Engineer: The target is dynein axonemal light chain 4-like from Myxine glutinosa: MAEARDEQRNDDVDIPEDFALVRPPTSMPQEMKKATEELCIIACQKYPSDNELASQFIKEAMDKKFVAPWHVIIGESFSFNITYELQSVFFMFFGGRVAILVWQCL

The starting nanobody, numbered sequentially along its chain: EVQLVESGGGLVQPGGSLRLSCAASGRTLSDYIMAWFRQAPGQEREFVAGILRLFDYPLYADSVRGRFTNSRDNSKNTLYLQMNSLRAEDTAVYYCAAGDIFRGRRLFSEDDDAYWGQGTLVTVSS

A model of the two together, with the target as the first chain:
């Protein structure tokens, strides 16, 4: 099972609010979150034995529909520490073994 | 809440074409994953084609890929299924479905929260 871990930058009091490091709740508008969840589920069902193809499927759809670039990690065990645009982070588990992280960083 | 009404079914010869329509009222179709399912007598309902919310990405069962085209017209709040090169095994009642949730993380599984139309019969026979 993948573990999600962010690093909070508590020492940077001047960082603009639209540039944040957040661990691991999804931070997306509700309609986008629903759509992204459904996309991820379909990707993993379409490519149940190939996480690289599933991640490529998700990235291509996100890049096409929203402002590119988007990034995707799929795996059973990972930690992460990322910088991302506000309202652009999505995280979920699929099938009890796989975690999916999707985010935008311009 | 959304109401779905299918139309366009009928009798057609093998190799022929039909276009099914699913008109929605109550909510816009882009608020949902939309799908077509079919059920032949004595068989379980099976997935035919789907379209993701917001992304307009069509999905197809292997048995219909290349023959059927699923599309959505948001201006008419209508989902279409263009069925070409029809075969006898395509005979079934075709249902339109709209949903928010995947039960058990399965693609377009039966779901108590999904909205279903009444179905339209397609018969492919000589």
């Amino acid at each position: 099972m993948a573990e999600a871990r962010d690093e909070q930058r508590n020492d940077d009091v001047d960082i603009p609010e639209d540039f944040a490091l957040v661990r691991p709740p999804t931070s997306m508008p509700q309609e986008m979150k629903k759509a992204t969840e459904e996309l991820c589920i379909i990707a993993c069902q379409k490519y149940p034995s190939d996480n690289e193809l599933a991640s490529q499927f998700i990235k291509e759809a996100m890049d096409k529909k929203f402002v590119a670039p988007w990034h995707v990690i799929i795996g059973e065990s990972f930690s992460f520490n990322i910088t991302y645009e506000l309202q652009s982070v999505f995280f979920m588990f699929f099938g009890g073994r796989v975690a999916i992280l999707v985010w935008q960083c311009l | 809440e959304v109401q779905l009404v299918e139309s366009g079914g009928g009798l057609v010869q093998p190799g022929g074409s039909l276009r099914l329509s699913c008109a929605a009222s109550g909510r816009t179709l882009s608020d949902y994953i939309m799908a077509w399912f079919r059920q032949a007598p004595g068989q379980e309902r099976e997935f035919v084609a789907g379209i993701l919310r917001l992304f307009d990405y069509p999905l197809y069962a292997d048995s219909v890929r290349g023959r059927f085209t699923n599309s959505r017209d948001n201006s008419k709040n209508t989902l279409y299924l263009q069925m070409n090169s029809l075969r006898a095994e395509d005979t079934a009642v075709y249902y339109c479905a709209a949903g928010d949730i995947f039960r058990g993380r399965r693609l377009f599984s039966e779901d108590d929260d999904a909205y279903w139309g009444q179905g339209t019969l397609v018969t492919v026979s000589s």

Analyst: All structures and binding effects here are computed, not measured, and could be mistaken.

Engineer: Are the binder mutations F to K at position 55 and R to L at 106 likely to harm binding?

Analyst: Yes, likely harmful, so the starting design remains our template. Its F55, in CDR2, nestles among the target's A35, L39, A61, M62, K65 and F66, while its R106, in CDR3, only grazes target Q45. The variant cannot be placed reliably. A charge probably suits that mostly nonpolar pocket poorly, though the mutations aren't separated.

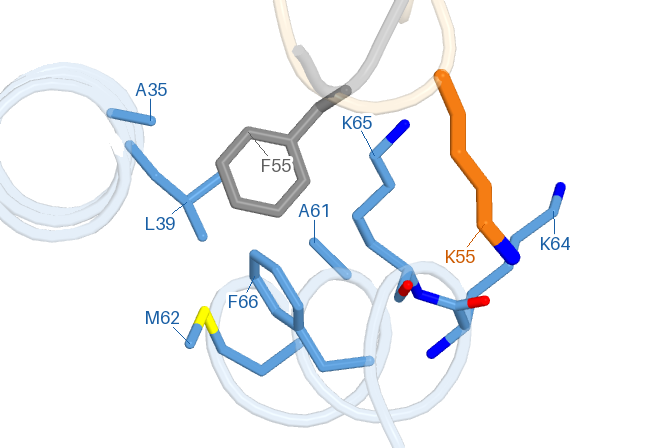
F to K at 55, overlaid on the template near target L39, M62 and F66, with the old side chain gray, the new orange and target residues blue. Only one of the repeated predictions is pictured each time, with dashes for its possible hydrogen bonds; the description keeps to bonds found in a majority of the models.

Engineer: I'm deciding whether to order R to Y at position 53 with L to N at 54. Does it bind better or worse than the template?

Analyst: Worse; predicted binding drops. In CDR2, R53 forms a salt bridge with target E38, and L54 rests on target A35, its backbone hydrogen-bonding to target K65. No dependable arrangement emerges for the variant. Losing the charge pair or the nonpolar contact could be responsible.

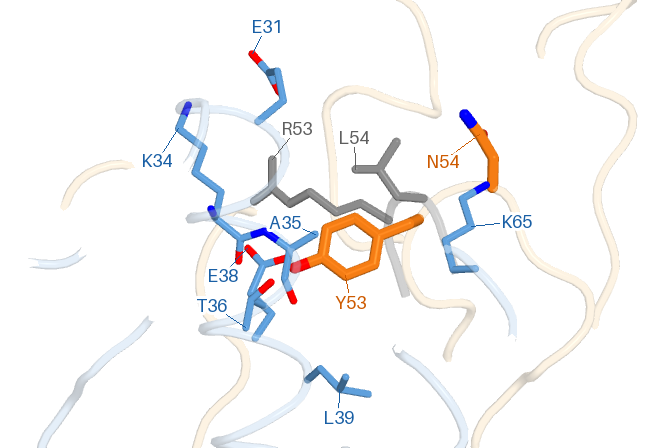
R to Y at 53 and L to N at 54, overlaid near target A35, E38 and K65.

Engineer: Does R to Q at position 53 with Y to T at 57 enhance binding?

Analyst: No, it is predicted to reduce binding. The binder's Y57, in CDR2, lies against the target's F57. Threonine lacks that ring and glutamine cannot keep the salt bridge, but with the variant's placement uncertain, I can't divide the blame.

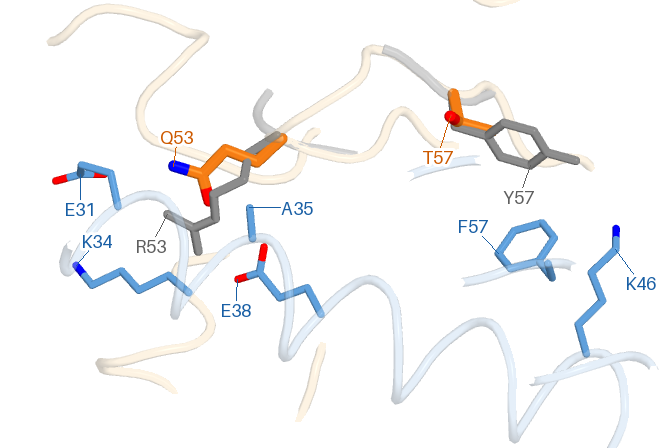
R to Q at 53 and Y to T at 57, overlaid near target E38 and F57.

Engineer: Are I to L at position 33 and L to V at 54 likely to be harmful?

Analyst: No, likely beneficial, and this becomes the template. Binder position 33, in CDR1, contacts target E38 either way. V54 keeps the A35 contact and backbone hydrogen bond, and now also packs against target K65. The binder's Y57 gains a hydrogen bond to target K46. Compact valine may seat the loop better, though leucine could contribute.

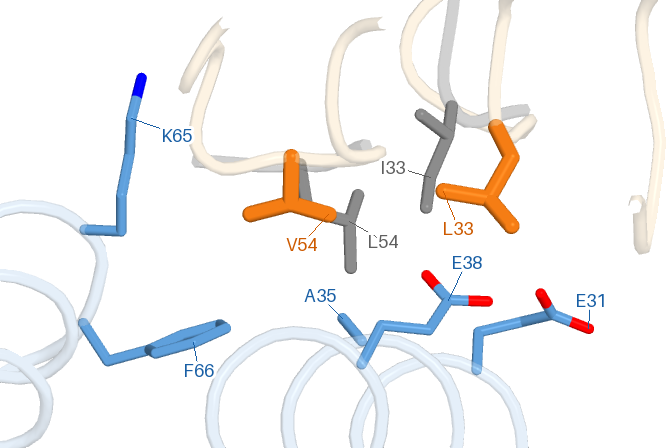
L to V at 54 and I to L at 33, near target A35, E38 and K65.

Engineer: Would L to F at position 59 with I to G at 101 bind better or worse?

Analyst: Better; predicted binding improves, and both mutations carry forward. Binder F59, in CDR2, covers target I42 as leucine did. In CDR3, I101 had no lasting contact, and glycine just brushes target E38. The binder shifts: its L52 gains packing on E38 and its F102 on E38 and I42, while its R53 loses some packing. Glycine may give CDR3 room to settle.

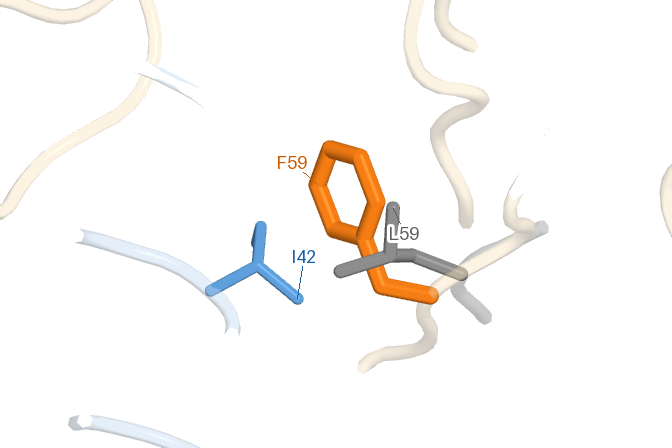
L to F at 59, beside target I42.

Engineer: Does R to Q at position 53 with R to S at 105 enhance binding?

Analyst: Yes, the predictions say it does, making this the template. Binder Q53 gives up the salt bridge to target E38, but also removes a positive charge near target K34. In CDR3, S105 retains arginine's backbone hydrogen bond to target Q45 and contact with target F94. Neither arginine seems essential here, which casts suspicion on threonine 57 in the earlier pairing, although the template differed.

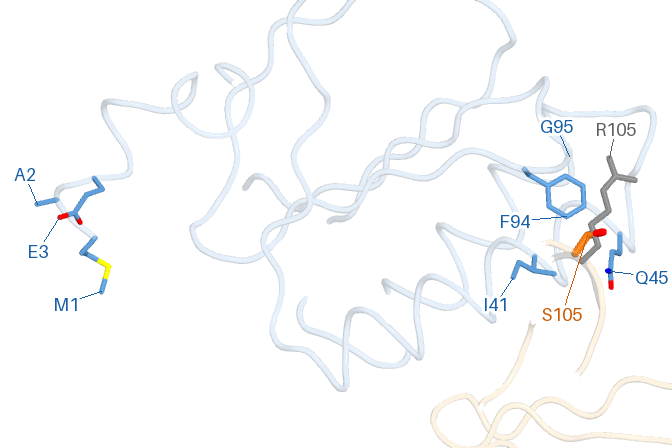
R to S at 105, near target I41, Q45 and F94.

Engineer: Are G to Q at position 104 and S to I at 105 likely to be harmful?

Analyst: Yes, likely very harmful. Binder G104 skimmed target I41, and S105 held target Q45 and F94. Neither replacement keeps a steady contact. Since long arginine also made those contacts from 105, size alone is a poor explanation; isoleucine's branching or the loss of flexible glycine may reshape the loop.

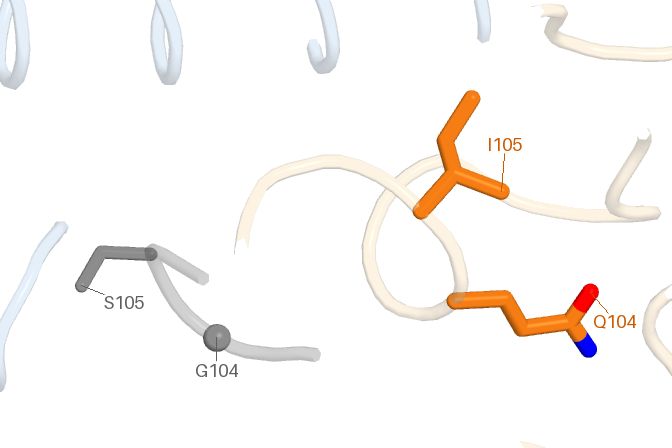
G to Q at 104 and S to I at 105, with the template overlaid on the variant.

Engineer: Should I expect better or worse binding from L to R at position 33 with Y to W at 57?

Analyst: Much worse, by prediction. Binder R33 only grazes target E38, as leucine now does. W57 keeps target F57 and reaches L39 and A61, but loses I42 and the hydrogen bond to K46. The binder shifts, and its L52, V54 and F55 each lose some packing. The larger ring may displace CDR2.

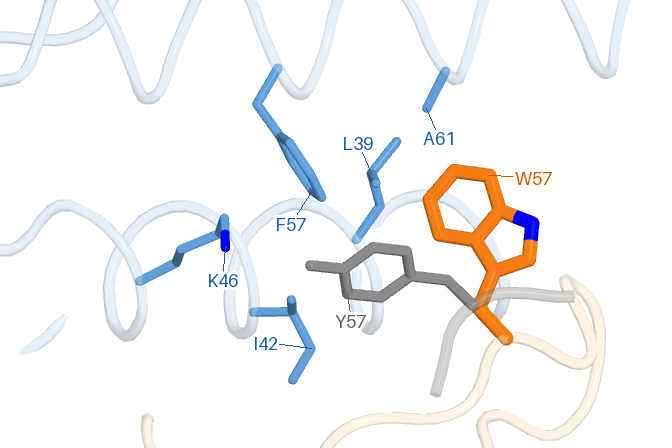
Y to W at 57, near target L39, I42, K46, F57 and A61.

Engineer: Does D to L at position 31 with F to W at 55 enhance binding?

Analyst: No, predicted binding falls sharply. In CDR1, D31 had slight contact with target K34; leucine adds a backbone hydrogen bond there and packs against target E31. Binder W55 keeps the pocket contacts and hydrogen-bonds to the backbone of target A35. Binder L52 loses target L39, but the contacts hardly explain such a drop.

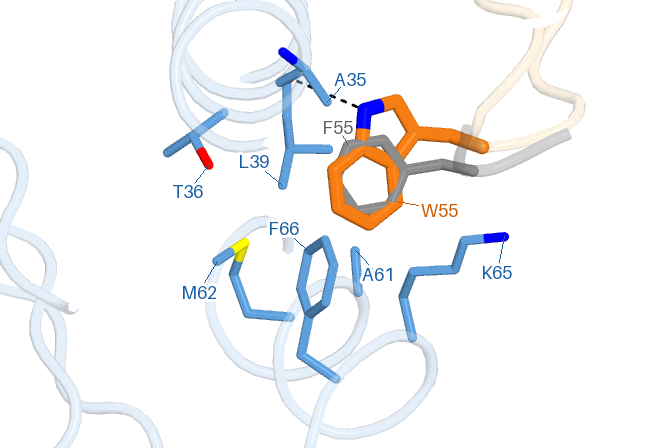
F to W at 55, among target A35, L39, M62 and F66.

Engineer: Are G to I at position 101 and E to D at 110 likely to be harmful?

Analyst: Yes, likely very harmful. Binder position 110 has no steady contact either way. The restored I101 presses against target I41 and I42, but the binder shifts: its V54 lets go of target K65, and its Y57 trades I42 for A61. Bulk at 101 plausibly gains local contact at CDR2's expense.

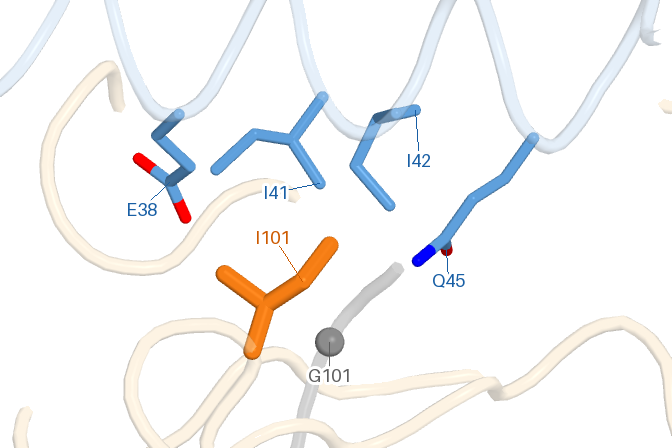
G to I at 101, near target I41 and I42, with the template overlaid.

Engineer: Is L to F at position 33 with G to N at 101 better or worse for binding?

Analyst: Far worse in the predictions. Binder F33 still only brushes target E38, and N101 makes a glancing contact with target K34 instead of E38. The binder's D100 loses its salt bridge to K34, and its S105 leaves target F94. That fits CDR3 preferring glycine at 101, although phenylalanine may share the blame.

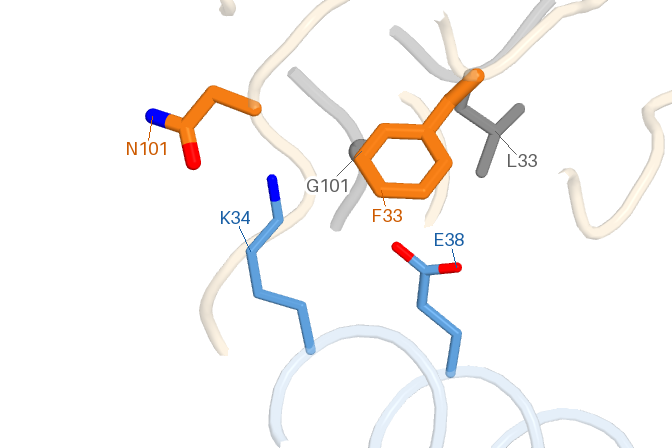
G to N at 101 and L to F at 33, near target K34 and E38, with the template overlaid.

Engineer: Does L to W at position 52 with F to W at 55 enhance binding?

Analyst: No, it is expected to reduce binding. In CDR2, L52 sits on target E38, L39 and I42; tryptophan exchanges L39 for I41. Binder W55 gains hydrogen bonds but loses target M62 and F66, and the binder docks differently. Together the rings may be too large for the original fit.

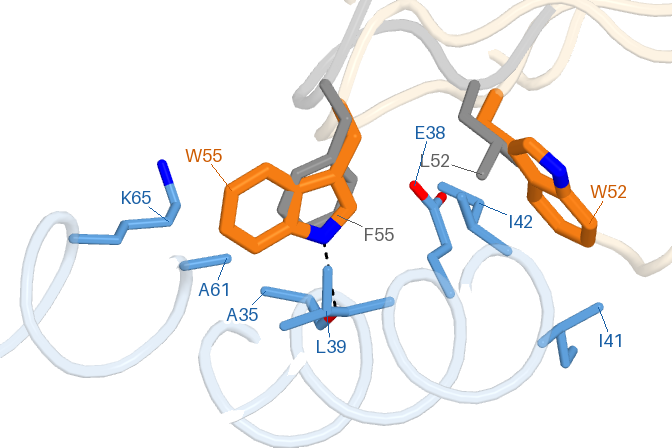
L to W at 52 and F to W at 55, near target A35, L39 and I42, with the template overlaid.

Engineer: Are L to W at position 52 and V to D at 54 likely to be harmful?

Analyst: Yes, likely very harmful, with no trustworthy placement. Tryptophan may crowd the surface that binder L52 fits. Aspartate might seem a partner for target K65, but it replaces valine's nonpolar contact with that residue and A35, and a carboxylate is costly to bury.

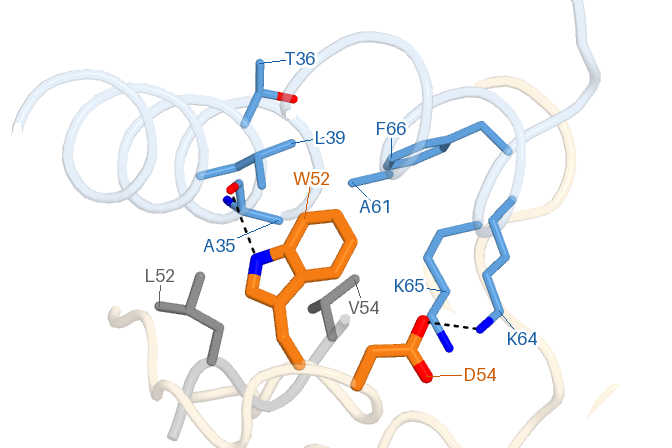
L to W at 52 and V to D at 54, near target A35, L39 and K65.

Engineer: If I order D to F at position 31 with L to Q at 33, is binding better or worse?

Analyst: Much worse, as modelled. Binder F31 makes no lasting contact, while Q33 packs against target E38 and hydrogen-bonds to it. Those contacts don't account for the loss. Both variants replacing D31 fare badly, so its charge near target K34 may matter, but neither isolates it.

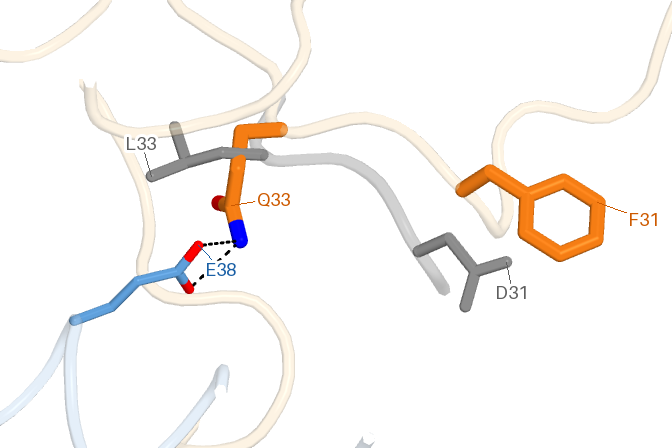
L to Q at 33 and D to F at 31, with target E38.

Engineer: Does F to W at both positions 55 and 102 enhance binding?

Analyst: No, computed binding declines. Binder W55 hydrogen-bonds to the backbone of target A35 but loses M62 and F66. Binder F102 spanned target E38, I41 and I42; tryptophan keeps only I41. The binder shifts, and its V54 releases target K65. Phenylalanine seems the better fit, though each tryptophan's share is unclear.

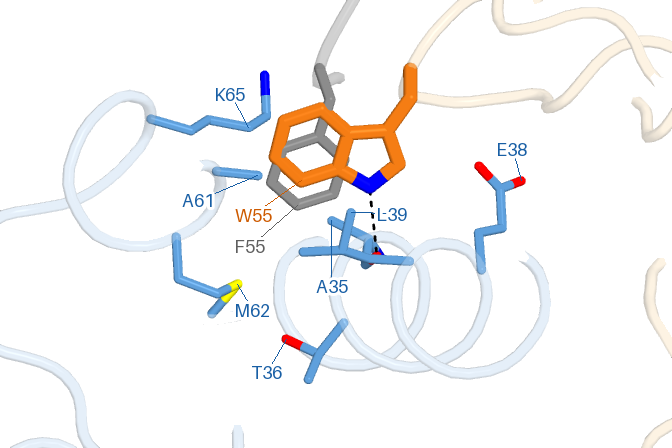
F to W at 55, near target A35, L39, A61 and K65.

Engineer: Are L to F at position 33 and L to N at 52 likely to be harmful?

Analyst: Yes, likely very harmful, and the variant's position is unresolved. Binder L33 only skims target E38, whereas L52 also covers the nonpolar L39 and I42. Polar asparagine probably covers them poorly, but F33 has now appeared twice with a large drop.

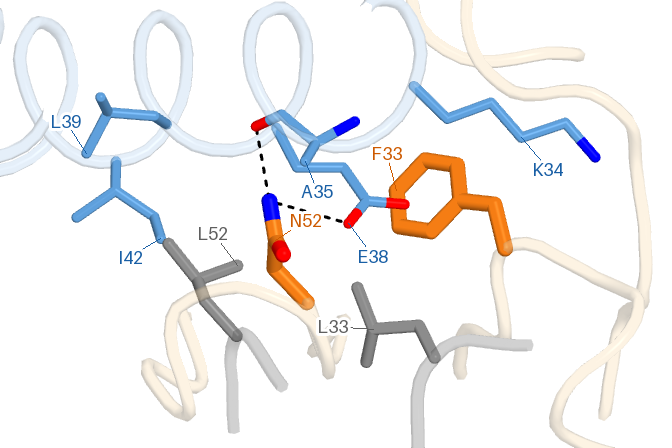
L to N at 52 and L to F at 33, near target E38, L39 and I42.

Engineer: Does L to Q at position 52 with Y to E at 57 bind better or worse?

Analyst: Far worse; predicted binding falls steeply. Binder Q52 keeps target L39 and I42 but loses E38. Binder E57 forms a salt bridge with target K64, abandoning tyrosine's contacts with I42, F57 and K46. The binder's framework R65 also approaches the like-charged target K46. The new charge pair apparently cannot replace the aromatic packing.

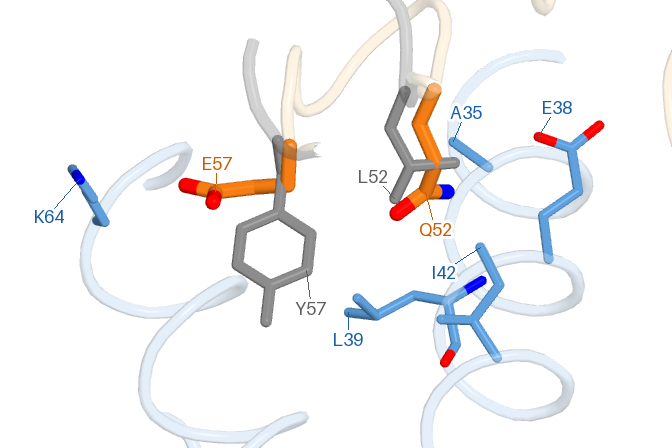
L to Q at 52 and Y to E at 57, near target L39, I42 and K64, with the template overlaid.

Engineer: Does L to D at position 52 with Y to T at 57 enhance binding?

Analyst: No, a large reduction is predicted, without a reliable arrangement. Aspartate would put a negative charge beside target E38 and against L39 and I42. Threonine is probably too short to bridge target F57 and K46 as tyrosine does.

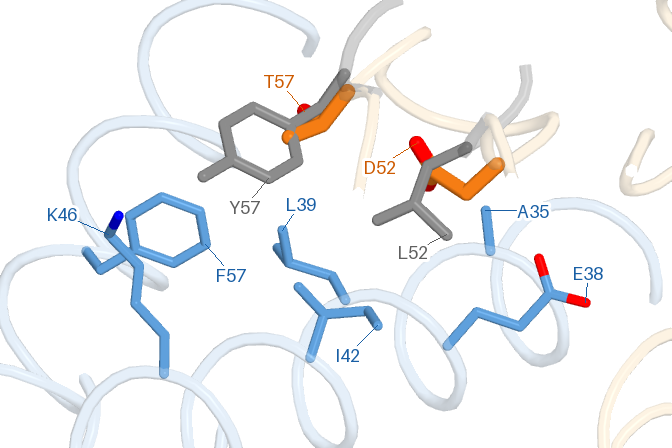
L to D at 52 and Y to T at 57, overlaid near target E38, I42 and F57.

Engineer: Are Y to P at position 57 and F to K at 102 likely to be harmful?

Analyst: Yes, likely very harmful, again with no dependable placement. Both remove binder rings that lie on target I42. Proline may also distort CDR2, and lysine, though it could pair with target E38, is a poor cover for I41 and I42.

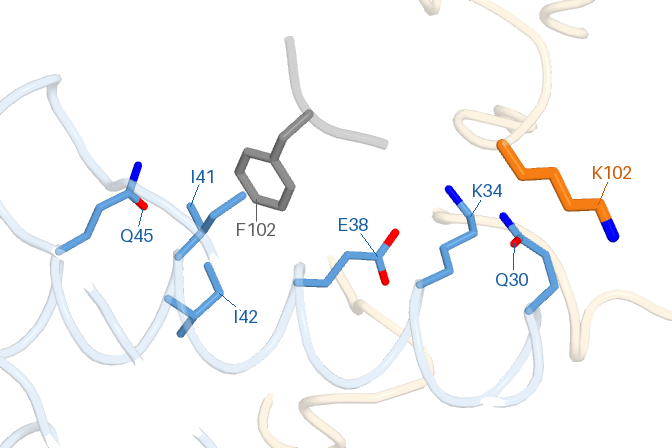
F to K at 102, overlaid near target E38, I41 and I42.

Engineer: Which design is best overall?

Analyst: The template carrying L33, Q53, V54, F59, G101 and S105. It is predicted to bind far better than the start, with moderate confidence in its interface.

Its sequence: EVQLVESGGGLVQPGGSLRLSCAASGRTLSDYLMAWFRQAPGQEREFVAGILQVFDYPFYADSVRGRFTNSRDNSKNTLYLQMNSLRAEDTAVYYCAAGDGFRGSRLFSEDDDAYWGQGTLVTVSS

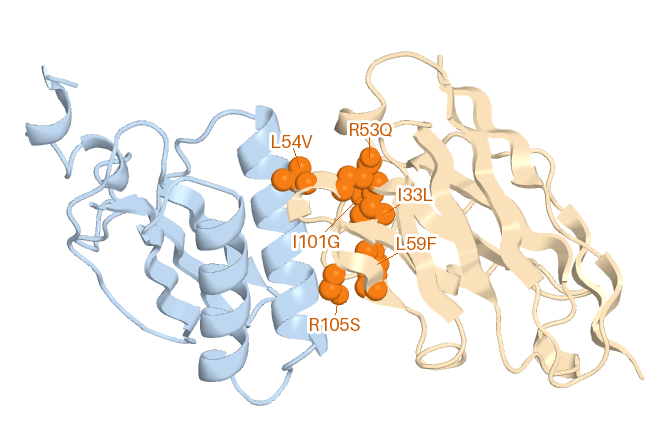
The final complex, target pale blue and binder pale orange, with side chains that differ from the start as orange spheres.

Engineer: What does this target want from a binder?

Analyst: The predictions favor well-fitted nonpolar side chains against its helices. On the binder, that means F55 in the pocket around target L39, M62 and F66, with L52, F59 and F102 around target I42. Binder Y57 supplies a ring for target F57 and a hydrogen bond to K46, and compact V54 meets target A35 and K65. In CDR3, they favor D100 paired with target K34, glycine at 101 and 104, and serine at 105 beside target Q45 and F94.

They disfavor polar or charged replacements at binder positions 52, 54, 55, 57 and 102, and enlarging 52, 55, 57 or 102 to tryptophan, even when new hydrogen bonds or salt bridges appear. Because the mutations come in pairs, each single-position preference remains an inference.